Target sequence: MDYEKFRLQVRDLATKAYKDLKEESKDYGELRQKCKKYCTGLLYRDKDMGNYVKGCFEKLFIHDLRDAQITHLSD

Starting nanobody (VHH) sequence: QVQLQESGGGLVQAGGSLRLSCAASLRTFSLHKMGWYRQAPGKEREFVATISVLGNTDYADSVKGRFTISRDNAKNTVYLQMNSLKPEDTAVYYCAAVYGFGTWISRNEEEYTYWGQGTQVTVSS

Modelled complex:
């Protein structure tokens, strides 16, 4: 398996994991916490792979927030 | 609340077979690698089998060829098919779960976050 094909497979797996975590989350705050917890476990096992998945999650999270409304703390 | 519930244990004659099940109340079961461990009286808990998120497996040498781990993500369940049972297989069998990725597997019990209560398997000679 060449390096580029491997990277695409890992990205696809990370995307699926993100979607599953999102499905179980009530809001983006919870999603961010679930993503962090998931990646902490991966980083423990394999730092490079864990960081790659974390990067995939960050890109997906930023993409999801593109159209989200900013909510300000009320006075 | 996460719960792992083992079932299928019991008394069986040497040479017989049993199938253990572990039903998980994990909301993201498909993201967990799963394992089976066992503990005989007076002994330390030992690795039996593990299965990755994608179905890659590993077995302790003492059970290889006789035991098969499998998973059903639709039912949130992991199985241990035990064939050609020996008196030495007598133990309490525990199911374990932790977040995994791809084909990653683990024999290290310290990596597992969730543990079941165990089911007794007794193999008589």

The target was a maltose/galactoside acetyltransferase domain-containing protein from Sellimonas intestinalis. Its largely helical site combined nonpolar and aromatic residues (V10, L13, A14, A17, L21, Y38, L42, M49, V53) with charged ones (D20, E24, K34, K37, R45 and the loop residue D46). All structures and outcomes were computed predictions, not measurements. Numbering runs sequentially along each chain rather than by an antibody scheme. Each trial altered the binder and was compared with the baseline, the best design up to that point.

Trial 1 made G100->E in CDR3, where the glycine backbone hydrogen-bonded to target Y38. So edited, the binder was predicted to bind less strongly. No reliable pose emerged, but this close backbone approach may have left little room for a charged side chain.

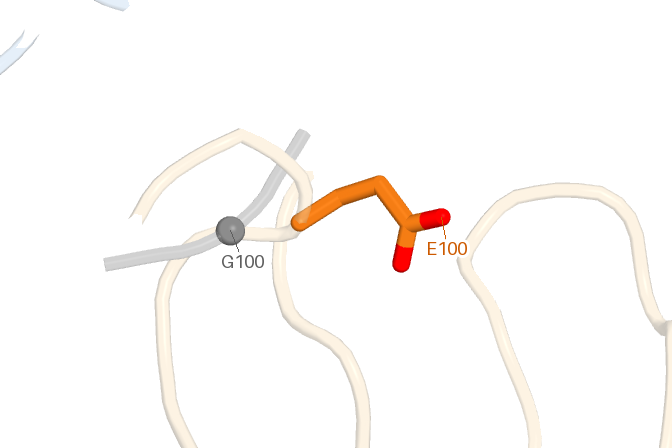
G100->E, with no target residue near enough to draw; close-ups show old side chains in gray, new ones in orange and target residues in blue. Throughout, dashed lines are the polar contacts of just the one model drawn; the description keeps to bonds found in a majority of the models.

Trial 2 made I105->Y at a CDR3 residue whose backbone hydrogen-bonded to target R45. Carrying this substitution, the modeled complex appeared less stable than the baseline. Its geometry was uncertain; the bulkier ring may have disturbed the backbone contact.

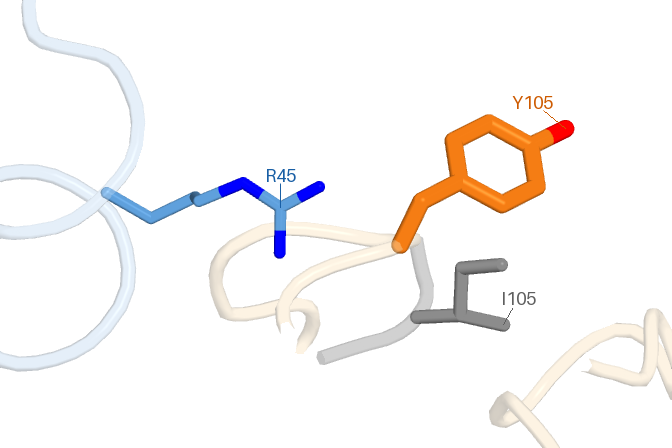
I105->Y laid onto the earlier design's pose, beside target R45.

Trial 3 made W104->L in CDR3, where tryptophan lay against target L42, R45, D46 and M49. The substitution was expected to lower affinity. The binder could not be placed with confidence, and leucine was probably too small to span the same surface.

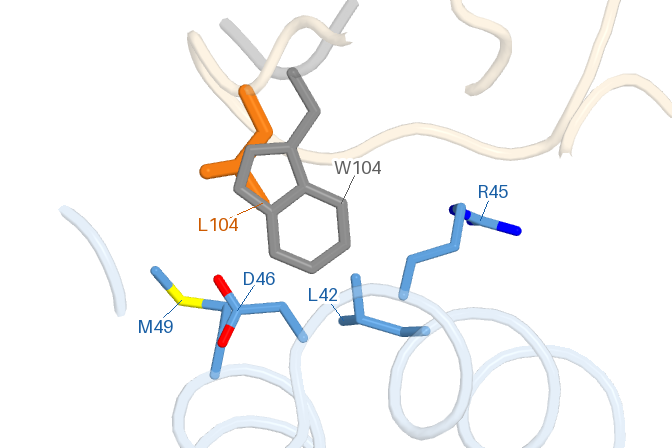
W104->L with target L42, R45, D46 and M49.

Trial 4 combined Y99->D and G102->W in CDR3. The tyrosine had rested on target Y38, and the glycine had grazed target L13. Modeling suggested that the pair loosened binding. No dependable pose resulted, and lost aromatic packing could not be separated from possible crowding by tryptophan.

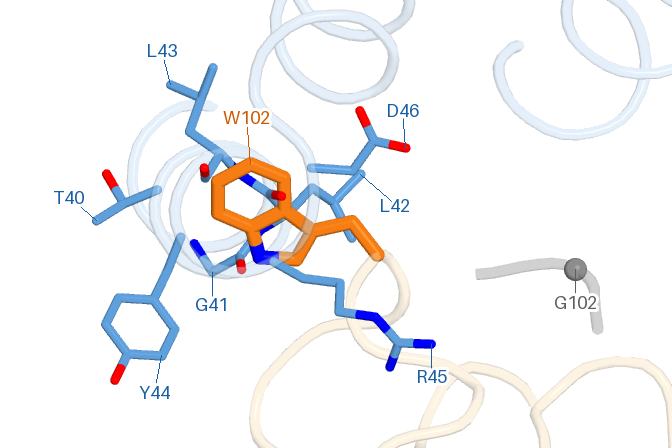
G102->W laid onto the earlier design's pose, with target residues T40 through D46.

Trial 5, still on the starting design, made S30->R in CDR1, where serine hydrogen-bonded to target D20. By prediction, this left the binder holding the target more tightly. Arginine lay against D20 and formed salt bridges with target D20 and E23, plausibly suiting this acidic patch. Binder R27 also gained a salt bridge to target E30, and binder T28 and L31 gained contact with D20. This variant became the baseline.

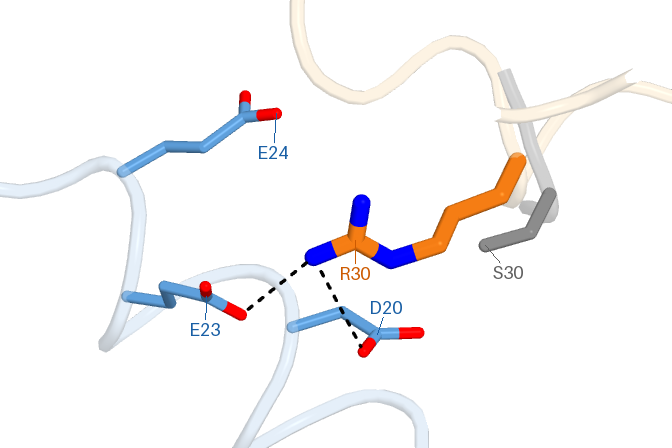
S30->R with target D20, E23 and E24.

Trial 6 made K33->I in CDR1, where lysine sat near the likewise positive target R45. The computed verdict was a large improvement, and the substitution was kept. Isoleucine only brushed R45, suggesting that relief of repulsion mattered more than new packing there. Binder F101 also reached target A14, while binder T28 and L31 lost packing against target E24 and D20, respectively.

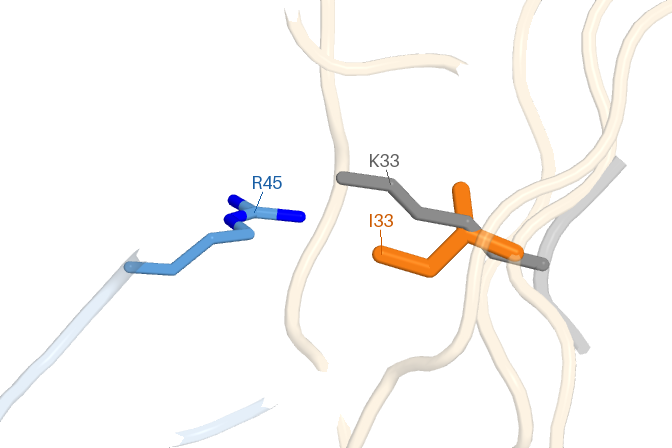
K33->I beside target R45.

Trial 7 made F101->Y in CDR3, where phenylalanine nestled among target V10, L13, A14, L42, M49 and V53. With this change, the binder was predicted to bind far less strongly. No trustworthy pose was found. The added hydroxyl was probably costly to bury in so nonpolar a pocket.

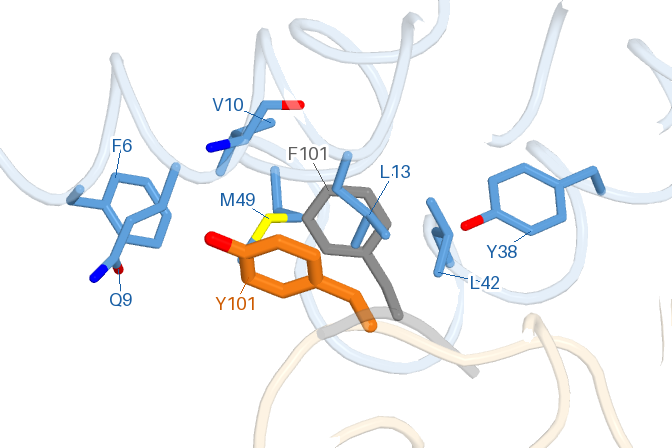
F101->Y with nearby target residues, including V10, L13, L42 and M49.

Trial 8 made T28->Y in CDR1. Threonine had touched target D20 and L21 and hydrogen-bonded to target E24 through both backbone and side chain. The modeled complex appeared much less stable than the baseline. Tyrosine contacted target D20, L21, E24 and K34 but made neither hydrogen bond, a loss that broader packing apparently could not repay.

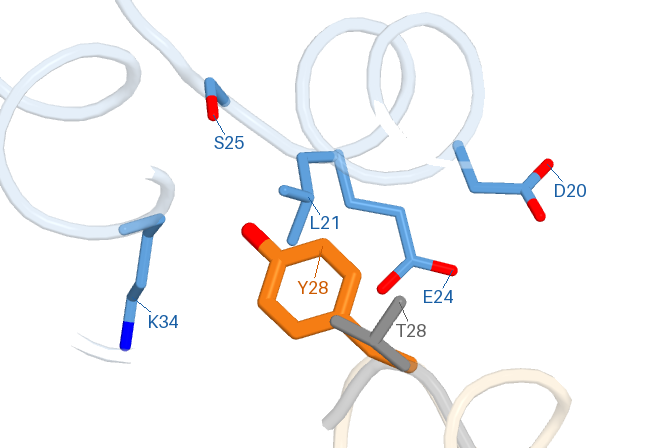
T28->Y with target D20, L21, E24, S25 and K34.

Trial 9 made E111->N in CDR3, where glutamate formed a salt bridge with target R45. The substitution was expected to reduce affinity. Asparagine still touched R45 but could not pair with its charge, which likely explained the decline.

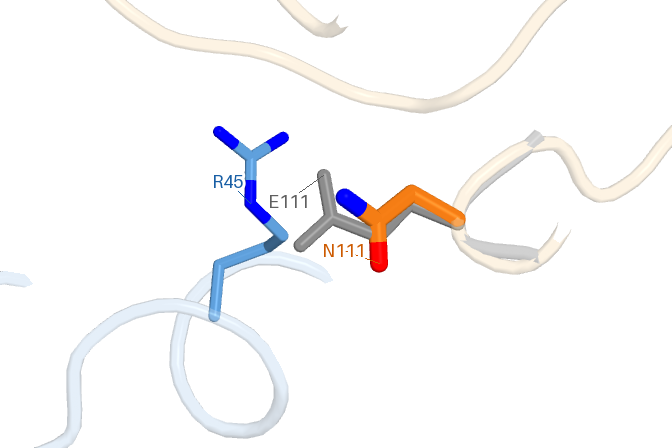
E111->N beside target R45.

Trial 10 made T28->R, again replacing the threonine that met target D20, L21 and E24. Modeling suggested that binding loosened greatly. The pose was unresolved, but as with tyrosine, a large side chain seemed a poor substitute for threonine's short-range hydrogen bonding, even with acidic partners nearby.

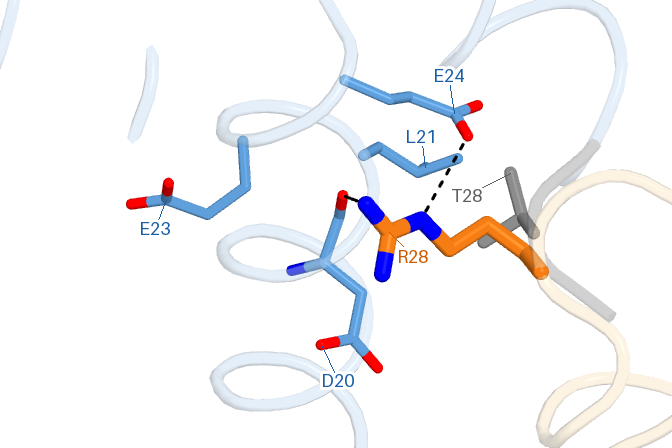
T28->R with target D20, L21, E23 and E24.

Trial 11 combined L31->G in CDR1 with S106->D in CDR3. Leucine had packed against target A17, L21 and Y38, whereas serine scarcely reached target R45. The pair probably left the binder attached far less tightly, according to the prediction. No reliable pose remained. Loss of the leucine's hydrophobic contact was a plausible cause, although neither substitution was tested alone.

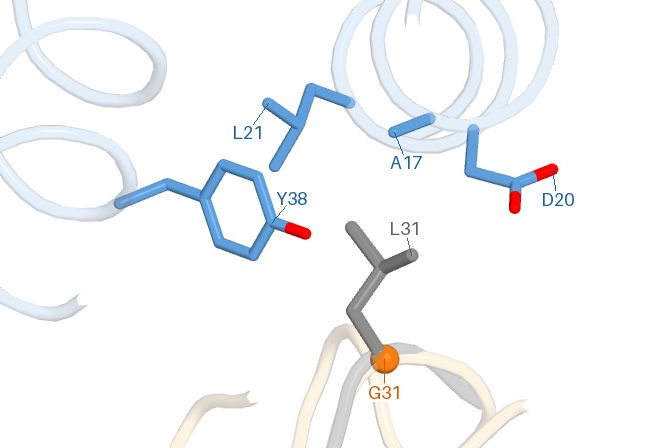
L31->G laid onto the earlier design's pose, with target A17, D20, L21 and Y38.

Trial 12 combined R30->K in CDR1 with L54->P in CDR2. Arginine had packed and formed a salt bridge with target D20, and leucine had touched target L13. The computed verdict was impaired binding. Lysine bridged to target D20 and E23, while proline made no lasting contact. This pointed toward the loss at L13 without isolating it.

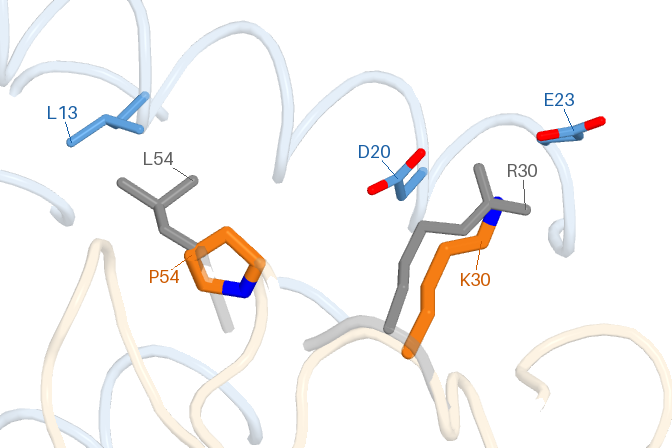
R30->K and L54->P with target L13, D20 and E23.

Trial 13 made F101->W at the ring enclosed by target V10, L13, A14, L42, M49 and V53. The edited binder was predicted to bind much more weakly and could not be positioned reliably. Together with the tyrosine result, this suggested a pocket with little tolerance for added bulk or polarity.

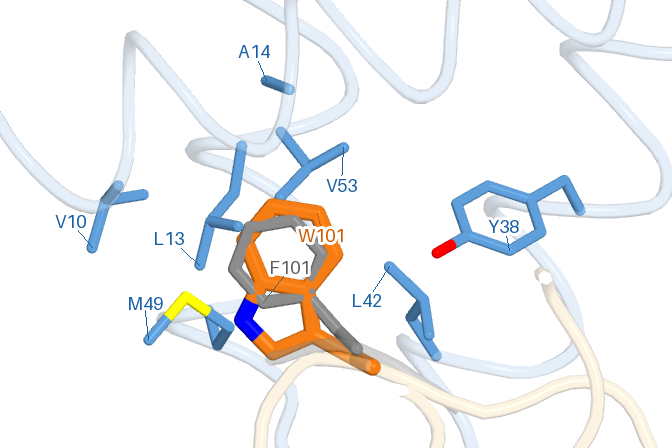
F101->W with target V10, L13, A14, Y38, L42, M49 and V53.

Trial 14 combined H32->F and I33->A in CDR1. Histidine had no persistent target contact, and isoleucine lightly touched target R45. Carrying both, the modeled complex appeared far less stable than the baseline. Neither new residue engaged the target steadily, binder T28 regained packing against target E24, and binder R27 no longer lay near target K34. These contacts did not explain the result; altered loop shape was one possibility.

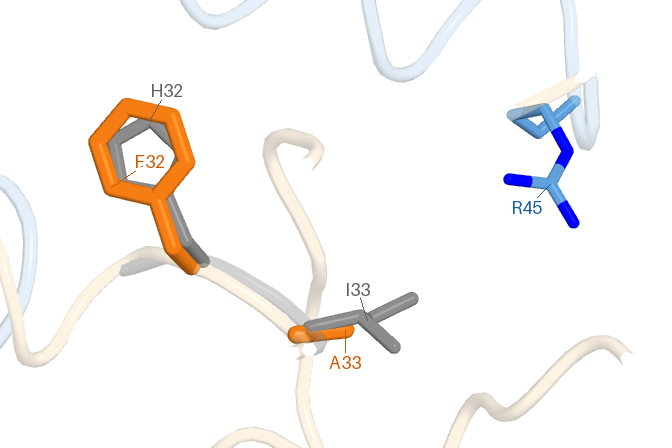
H32->F and I33->A with target R45.

Trial 15 combined R27->Q and R30->S in CDR1. In the baseline, R27 lay near the positive target K34 without its earlier salt bridges, and R30 paired with target D20. The substitutions were expected to raise affinity, and both were carried forward. Glutamine skimmed target E24, K34 and K37, and serine restored its hydrogen bond to D20. Because arginine had outranked serine in trial 5, removing repulsion at position 27 was the likelier cause, though it was not tested separately.

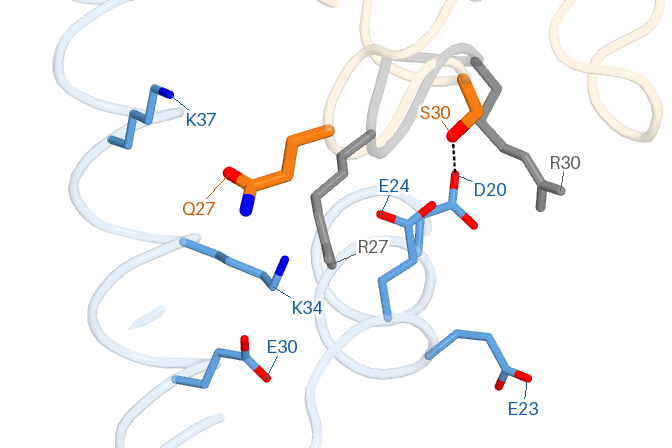
R27->Q and R30->S with target D20, E23, E24, E30, K34 and K37.

Trial 16 combined F101->L and W104->K in CDR3. Phenylalanine had filled the nonpolar pocket, and tryptophan had covered target L42, R45, D46 and M49. Modeling suggested much looser binding than in the baseline. There was no dependable pose; an underfilled pocket, lost aromatic surface and a positive charge near R45 could each have contributed.

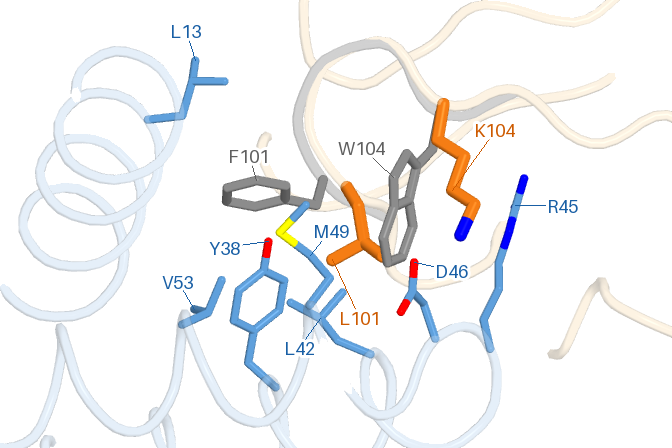
F101->L and W104->K laid onto the earlier design's pose, with target residues including L13, L42, R45 and M49.

Trial 17 made L54->F in CDR2, where leucine rested against target L13. By prediction, this left the binder holding the target less tightly. Phenylalanine also touched L13, so the contacts offered no clear explanation.

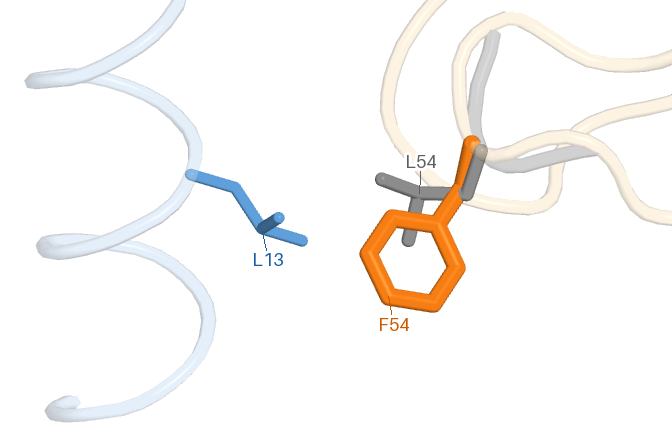
L54->F beside target L13.

The best design overall came from trial 15 and was predicted to bind far better than the start, with a confidently modeled interface. It retained R27->Q and K33->I, position 30 having returned to serine.

Final sequence: QVQLQESGGGLVQAGGSLRLSCAASLQTFSLHIMGWYRQAPGKEREFVATISVLGNTDYADSVKGRFTISRDNAKNTVYLQMNSLKPEDTAVYYCAAVYGFGTWISRNEEEYTYWGQGTQVTVSS

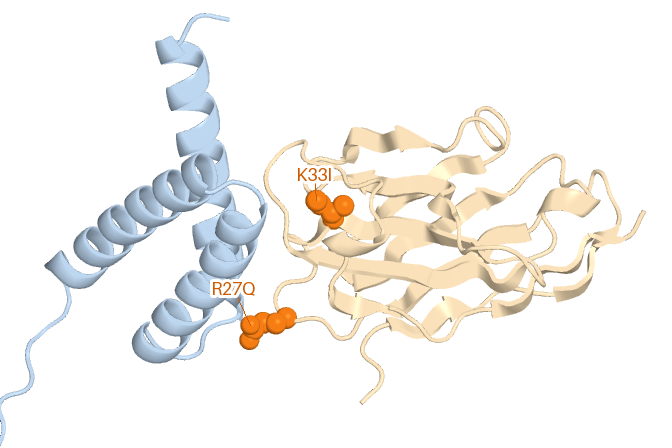
The whole final complex, with the target in pale blue, the binder in pale orange and side chains that differ from the start as orange spheres.

Against this target, the predictions favored a hydrophobic center built from binder F101 in the nonpolar pocket and W104 across target L42, R45, D46 and M49. Around it, binder L31 covered target A17, L21 and Y38, binder L54 met target L13, and binder Y99 lay against target K37 and Y38. Glycine at 100 and isoleucine at 105 were preferred where the binder backbone hydrogen-bonded to target Y38 and R45. The favored polar contacts were a small threonine at 28 for target E24 and an acidic residue at 111 for target R45, while either serine or arginine at 30 could engage target D20. The best design had uncharged residues at 27 and 33, facing target K34 and R45. The predictions argued against unpaired positive charge near those basic residues, bulky side chains at 28, larger or more polar rings at 101, and shrinking the side chains that supplied the hydrophobic packing.